Client: The target is a DUF2237 domain-containing protein: MPFHPDPKINGLNVLGEPLASCCFSPITGYFRNGFCHTATTDLGQHTVCAEMTSEFLNFSQKVGNDLITPLPEHGFPGLQPGDFWCLCVTRWVEAYQNDMAPRVKLQACHQAVLAYVPLDLLMEYAV

The starting minibinder is: NEEEAERVAFIIKAELERNGLEKEFRFANYAQLQKILEIFRKRLREEGISDEFIEIQLIFQFYL

Backbone model:
Amino acid sequence: MPFHPDPKINGLNVLGEPLASCCFSPITGYFRNGFCHTATTDLGQHTVCAEMTSEFLNFSQKVGNDLITPLPEHGFPGLQPGDFWCLCVTRWVEAYQNDMAPRVKLQACHQAVLAYVPLDLLMEYAV
Amino acid sequence: NEEEAERVAFIIKAELERNGLEKEFRFANYAQLQKILEIFRKRLREEGISDEFIEIQLIFQFYL
């Protein structure tokens, strides 16, 4: 399978521990396997396990990343407040820069996030 | 299919490198991302990939 997770990349979370699952209902992740796994083909870096809020979902829709409307052709059910989702890291950073960043499940955030956001900052947003 | 999705990802990755856009892409806001995605659309069409599959992959990669 050309899109299988790279074990070197997919083993650890931002805390240096085994990567925990993010969410299975809705099922999330680049591989739609419930984990914020990534690979070299995951150009969007779907590595931030974030808890959806009304505020973030509305902000995301306003700036052009509509996470509310279902897209059946992508197996995307639309998200509601309280759902967890593996966000593209740059969308989380954009939200942070606009004071709209959602909280994150640190155990389920892939260590690749640390190339964008220092751990101390992520810990301020821990669920 | 998974093979075609991987091919799309490799073509996009190569196009970023060819245009020297890696840093811009990494830090793009919504408007900047839209301009970069149009470069990707053009290149993917030249490779013979259907508009439907192009949009499925770009949404999947960059918005979901």

Consultant: All structures and binding outcomes here are computed, not measured.

Client: What does changing the binder's Phe62 to Leu do?

Consultant: It gives a poorer predicted binder. Phe62, in helix 4, rests against target Leu43 and Gly44, whereas leucine only grazes them, and neighboring binder Tyr63 loses its backbone hydrogen bond to target Asn65. The broad ring probably covers this patch better.

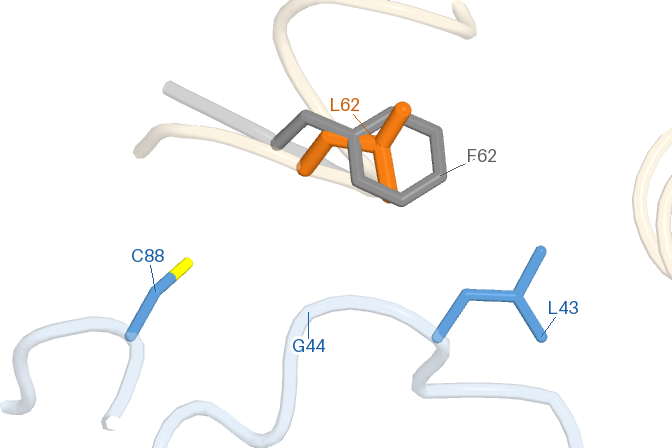
Binder Phe62 to Leu, with the old side chain gray, the new one orange, and target Leu43, Gly44 and Cys88 blue. These views use one predicted model apiece and draw its polar contacts as dashes; only those that persist from model to model count as bonds in the text.

Client: And binder Tyr30 to Lys?

Consultant: That variant underperforms in silico. The helix 3 tyrosine lies against target Val63 and Gly64; lysine keeps only Val63, and binder Ala28 loses its backbone hydrogen bond to target Arg91. A flexible, charged chain seems a poor replacement for a flat ring.

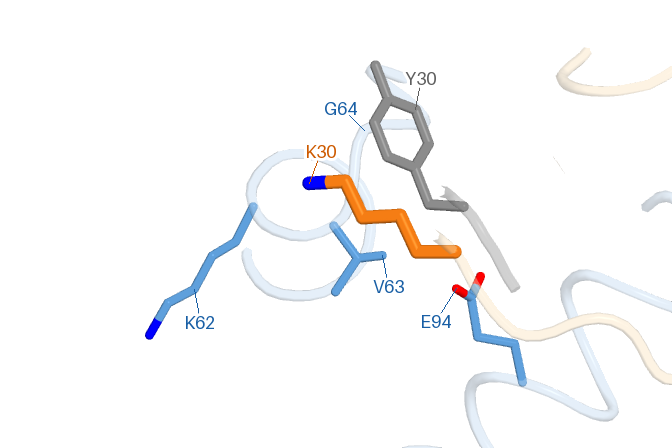
Binder Tyr30 to Lys, with target Lys62, Val63, Gly64 and Glu94.

Client: What about binder Glu2 to Asp with Phe25 to Glu?

Consultant: Predicted binding is far poorer, and no reliable bound arrangement emerges. In the parent, Glu2 has no stable target contact and Phe25, in helix 2, only brushes target Leu43, so contacts explain little. Replacing a hydrophobic ring with a charge might disturb the binder's own fold.

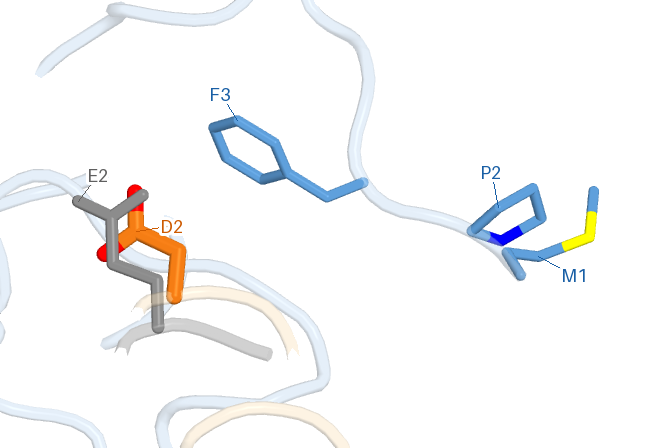
Binder Glu2 to Asp, with target Met1, Pro2 and Phe3.

Client: Binder Asn29 to Ile with Gln61 to Phe?

Consultant: This variant underperforms severely in silico and cannot be placed confidently. Loop residue Asn29 only skims target Glu94, but Gln61, in helix 4, hydrogen-bonds to target Tyr30 and the backbone of Thr41, Leu43 and Gly44. Phenylalanine's side chain cannot make those bonds, the likelier cause, though neither substitution is isolated.

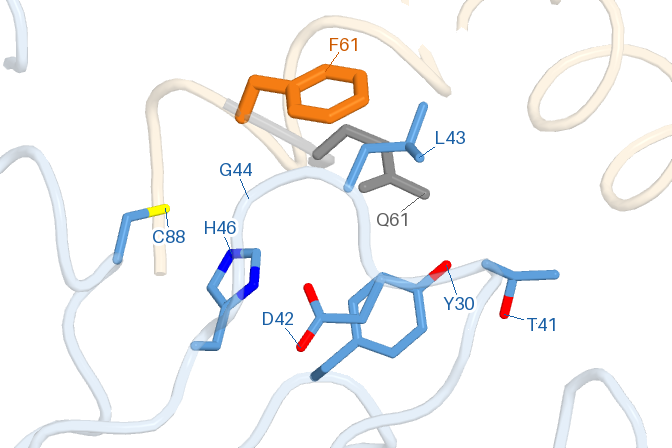
Binder Gln61 to Phe, with target Tyr30, Thr41, Leu43 and Gly44.

Client: How about binder Glu2 to Asp with Phe10 to Leu?

Consultant: This is a better predicted binder and becomes the parent. Both positions lie in helix 1. Phe10's contact with target Thr41 disappears, and neither new residue touches the target consistently, so the contacts leave the gain unexplained. Since Asp2 is tolerated here, Phe25 to Glu probably caused the earlier collapse.

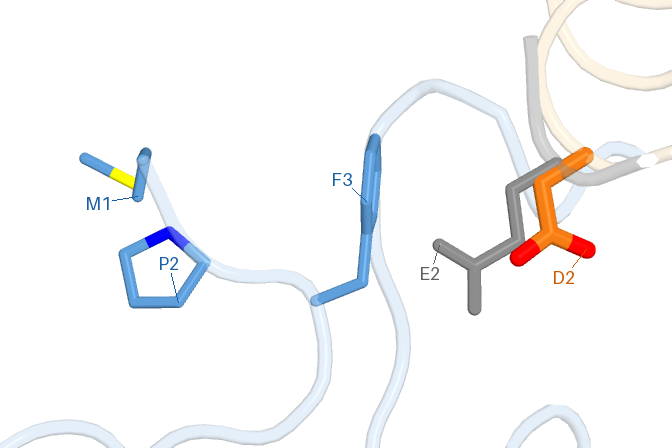
Binder Glu2 to Asp, with target Met1, Pro2 and Phe3.

Client: What happens with binder Ile59 to Ser and Phe62 to His?

Consultant: The variant is a much poorer predicted binder, with no dependable placement. In the parent's helix 4, Ile59 leans on target His74, and Phe62 covers target Leu43 and Gly44. Making both more polar plausibly weakens hydrophobic packing, but their effects cannot be separated.

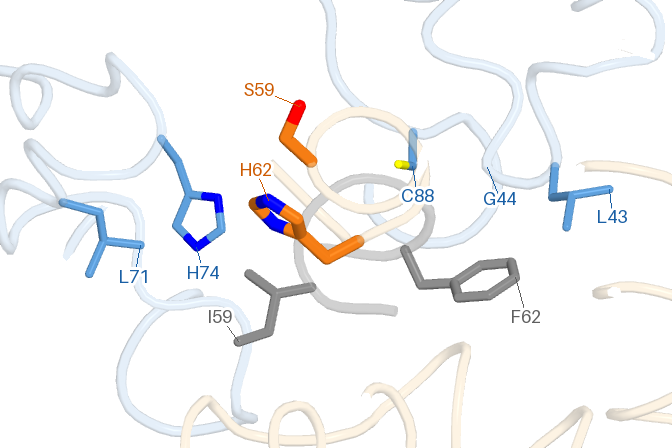
Binder Ile59 to Ser and Phe62 to His, with target Leu43, Gly44, Leu71 and His74.

Client: And binder Asn29 to Thr with Phe60 to His?

Consultant: It outperforms the parent in silico, and both substitutions carry forward. In helix 4, His60 preserves phenylalanine's packing against target Tyr30 and its backbone hydrogen bond to target His46, while adding a hydrogen bond to that tyrosine's backbone. Position 29 still only brushes target Arg91 and Glu94. A ring that also hydrogen-bonds is an appealing explanation, though threonine may contribute.

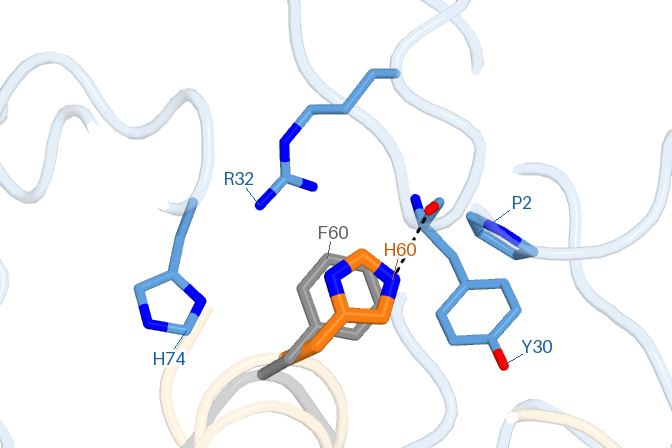
Binder Phe60 to His, with target Pro2, Tyr30, Arg32 and His74.

Client: Binder Arg26 to Ile with Leu64 to Met?

Consultant: That is a far poorer predicted binder. In helix 2, isoleucine keeps contact with target Tyr116 but trades arginine's hydrogen bond to the target Ala115 backbone for a bond from its own backbone to target Thr90. At the binder's tip, Leu64 nestles against target Leu71, His74 and Phe76; methionine loses Leu71, and its backbone bond moves from target Trp85 to His46. Binder Asp2 also leaves target Phe3. Either substitution could be responsible.

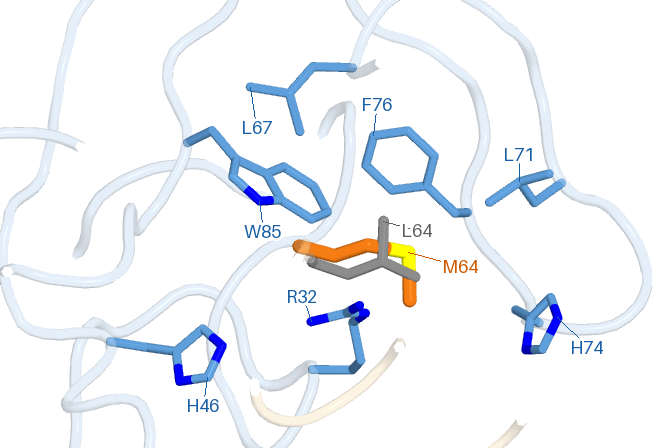
Binder Leu64 to Met, with target His46, Leu71, His74, Phe76 and Trp85.

Client: What about binder Lys13 to Trp with Ile59 to Leu?

Consultant: The pair underperforms in silico. Where the helix 1 lysine grazes target Thr40 and Leu43, tryptophan bonds to the former's backbone and packs against the latter. Leu59 keeps target His74 and adds Leu71, but binder Leu64 loses both, while gaining a backbone bond to target Arg32. The added contacts may come at the cost of displacing the tip.

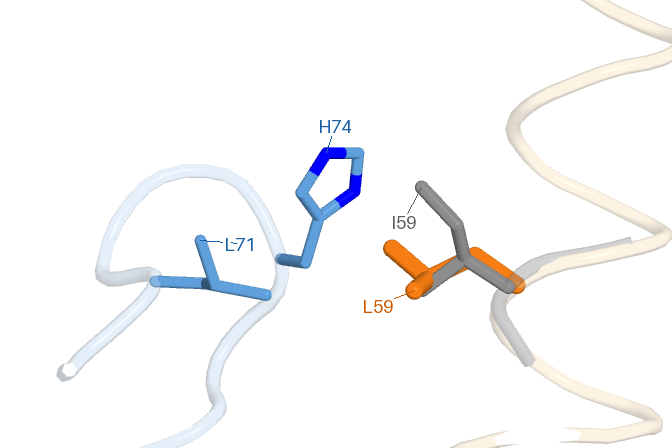
Binder Ile59 to Leu, with target Leu71 and His74.

Client: And reverting binder Asp2 to Glu and Thr29 to Asn?

Consultant: Predicted binding is poorer. Asp2 touches target Pro2 and Phe3 in this parent, and glutamate loses both, although Asn29 sits more closely against target Glu94. At least one of Asp2 and Thr29 therefore appears useful.

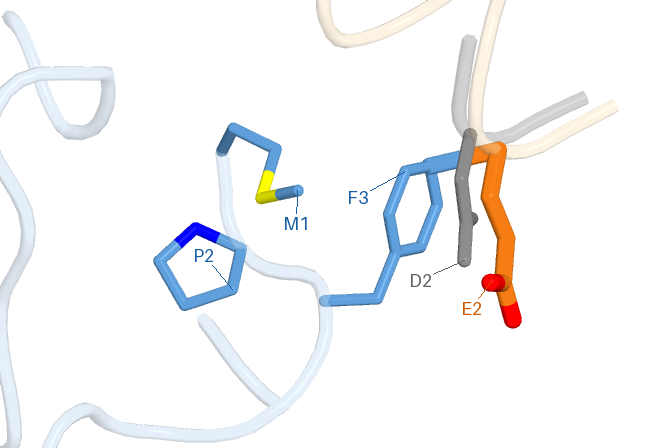
Binder Asp2 to Glu, with target Met1, Pro2 and Phe3.

Client: How does binder Thr29 to Lys with His60 to Tyr fare?

Consultant: It underperforms by a wide margin in silico. Tyr60 retains histidine's contacts and adds target Arg32, while Lys29, like threonine, only skims the target. Binder Asp2 loses target Phe3, but the contacts hardly explain so large a drop. Tyrosine's bulk or lysine's charge near target Arg91 might be unfavorable.

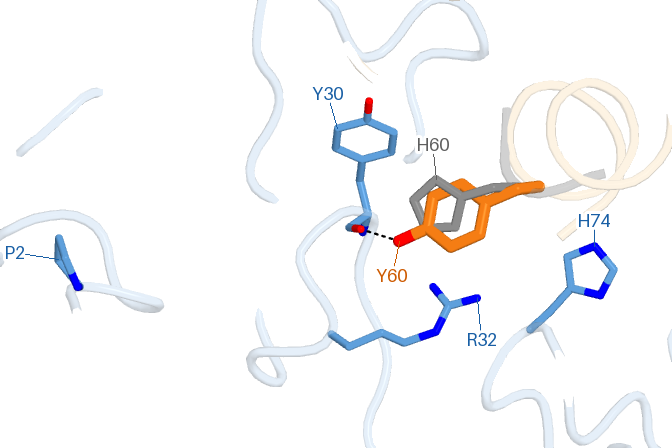
Binder His60 to Tyr, with target Pro2, Tyr30, Arg32 and His74.

Client: Binder Arg26 to Ile with Leu64 to His?

Consultant: The result is a much poorer predicted binder. Ile26 still meets target Tyr116 but lacks the bond to Ala115. His64 keeps target Phe76 and the backbone bond to Trp85, yet loses Leu71 and His74, and binder Asp2 again leaves target Phe3. A polar ring may suit that largely hydrophobic patch badly, though losing arginine could also explain the drop.

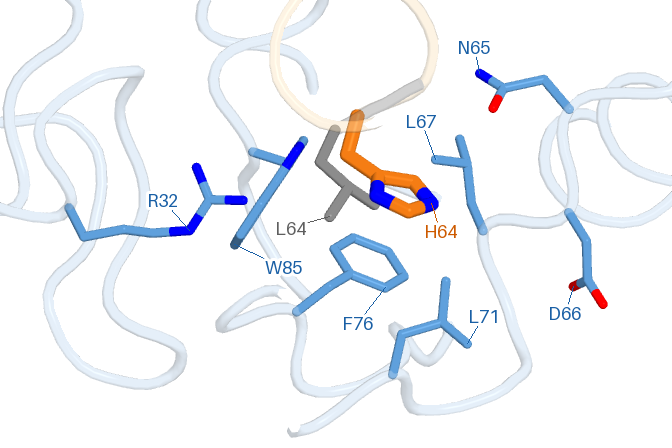
Binder Leu64 to His, with target Leu67, Leu71, Phe76 and Trp85.

Client: What does binder Tyr30 to Phe do?

Consultant: It yields a better predicted binder, which becomes the parent. Removing the hydroxyl sacrifices a hydrogen bond to the target Gly64 backbone, but the ring stays against target Val63, Gly64 and Asn65 and now reaches Arg91. Its backbone bond to target Glu94 persists. Binder Thr29 also settles against that glutamate, while Asp2 loses target Phe3. Ring packing seems to matter more here than the hydroxyl's bond.

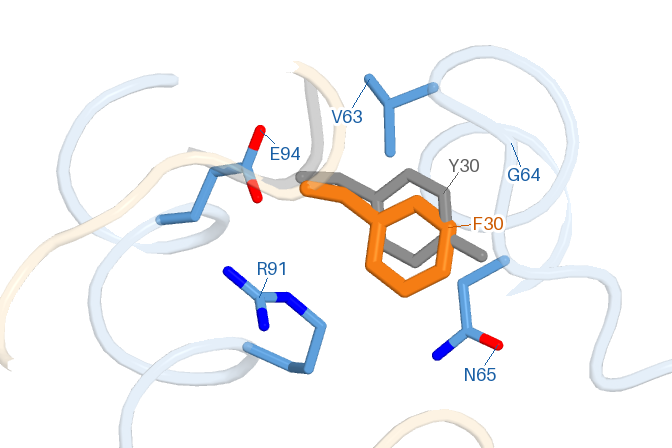
Binder Tyr30 to Phe, with target Val63, Gly64, Asn65, Arg91 and Glu94.

Client: And binder Ala9 to Ser with Phe30 to Asn?

Consultant: In silico, this variant underperforms. Ser9, in helix 1, keeps alanine's contact with target Thr41 and bonds to its backbone. Asn30 bonds to the target Val63 backbone but loses packing against Asn65 and Arg91. Elsewhere, binder Thr29, Tyr63 and Leu64 lose interactions with target Glu94, Asn65 and Leu71, respectively, though Leu64 gains a backbone bond to target Arg32. New hydrogen bonds apparently fail to repay the lost packing.

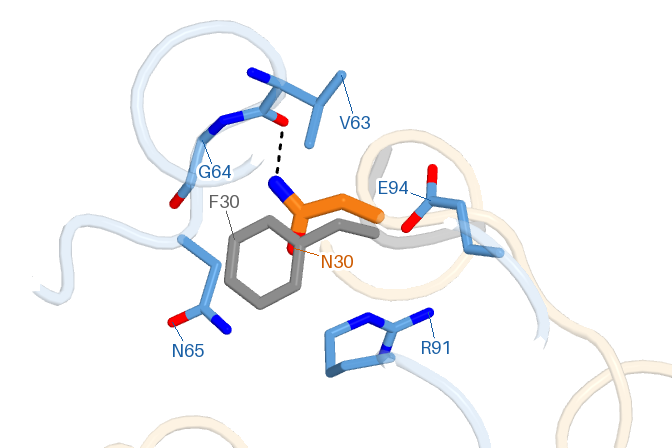
Binder Phe30 to Asn, with target Val63, Gly64, Asn65, Arg91 and Glu94.

Client: Binder Asp2 to Val with Ile56 to Gln?

Consultant: Predicted binding is essentially unchanged, so the parent stays. Neither residue at position 2 holds a stable target contact here, and Gln56, in helix 4, rests against target His74 as isoleucine does. Both positions seem to have some latitude.

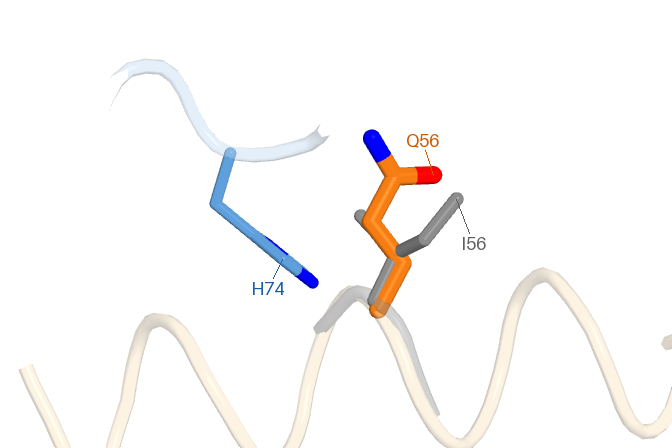
Binder Ile56 to Gln, with target His74.

Client: What about binder Arg26 to Ile with Tyr63 to Phe?

Consultant: It underperforms heavily in silico. Ile26 again exchanges the bond to target Ala115 for a backbone bond to Thr90. Phe63, in helix 4, keeps its backbone bond to target Asn65 but no longer packs there, and binder Thr29 loses its packing against target Glu94. Every variant containing Ile26 drops sharply, which implicates that substitution, although it never appears alone.

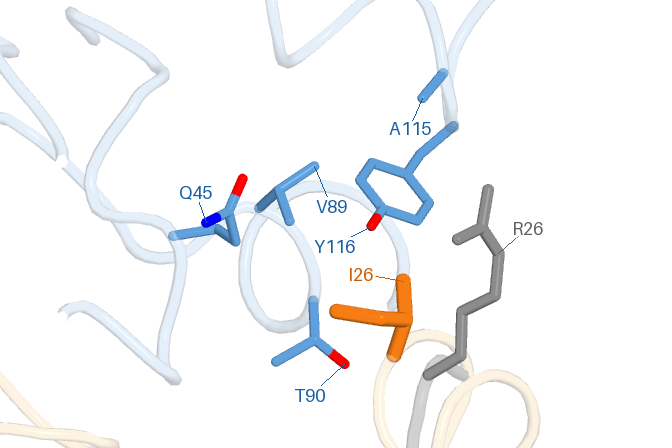
Binder Arg26 to Ile, with target Thr90, Ala115 and Tyr116.

Client: Which design is best overall?

Consultant: The one carrying Glu2 to Asp, Phe10 to Leu, Asn29 to Thr, Tyr30 to Phe and Phe60 to His. It is a far better predicted binder than the start, with a confidently modelled interface: NDEEAERVALIIKAELERNGLEKEFRFATFAQLQKILEIFRKRLREEGISDEFIEIQLIHQFYL

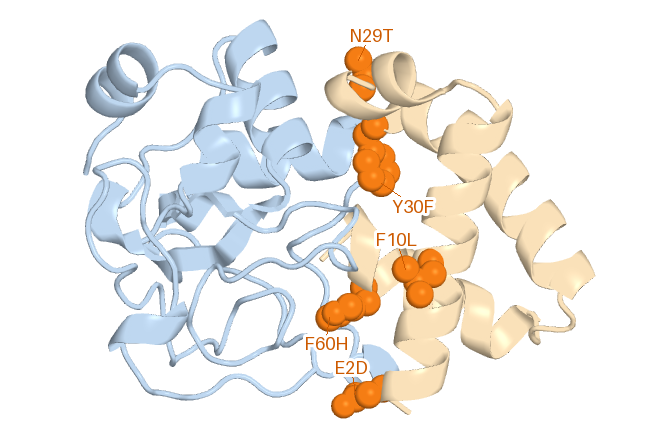
The final complex, with the target pale blue, the binder pale orange, and side chains that differ from the start as orange spheres.

Client: So what does this target want from a binder?

Consultant: The predictions favor an interface centered on the binder's C-terminal end. That means isoleucine at 59 against target His74, a compact hydrogen-bonding ring at 60 beside target Tyr30, and glutamine at 61 bonding to the target backbone around Leu43. Phenylalanine at 62 covers target Leu43 and Gly44, tyrosine at 63 meets target Asn65, and leucine at 64 fits against target Leu71 and Phe76.

Elsewhere, they favor a nonpolar aromatic ring at binder position 30, arginine at 26 reaching the target Ala115 backbone, and possibly threonine at 29. The evidence is cleanest at 30 and 62, where substitutions appear alone.

They argue against giving up those rings and, less directly, against a charge at 25, isoleucine at 26, bulkier residues at 60 or 61, and polar replacements at 59 or 64. Extra contacts alone do not ensure better predicted binding, especially when existing packing is lost.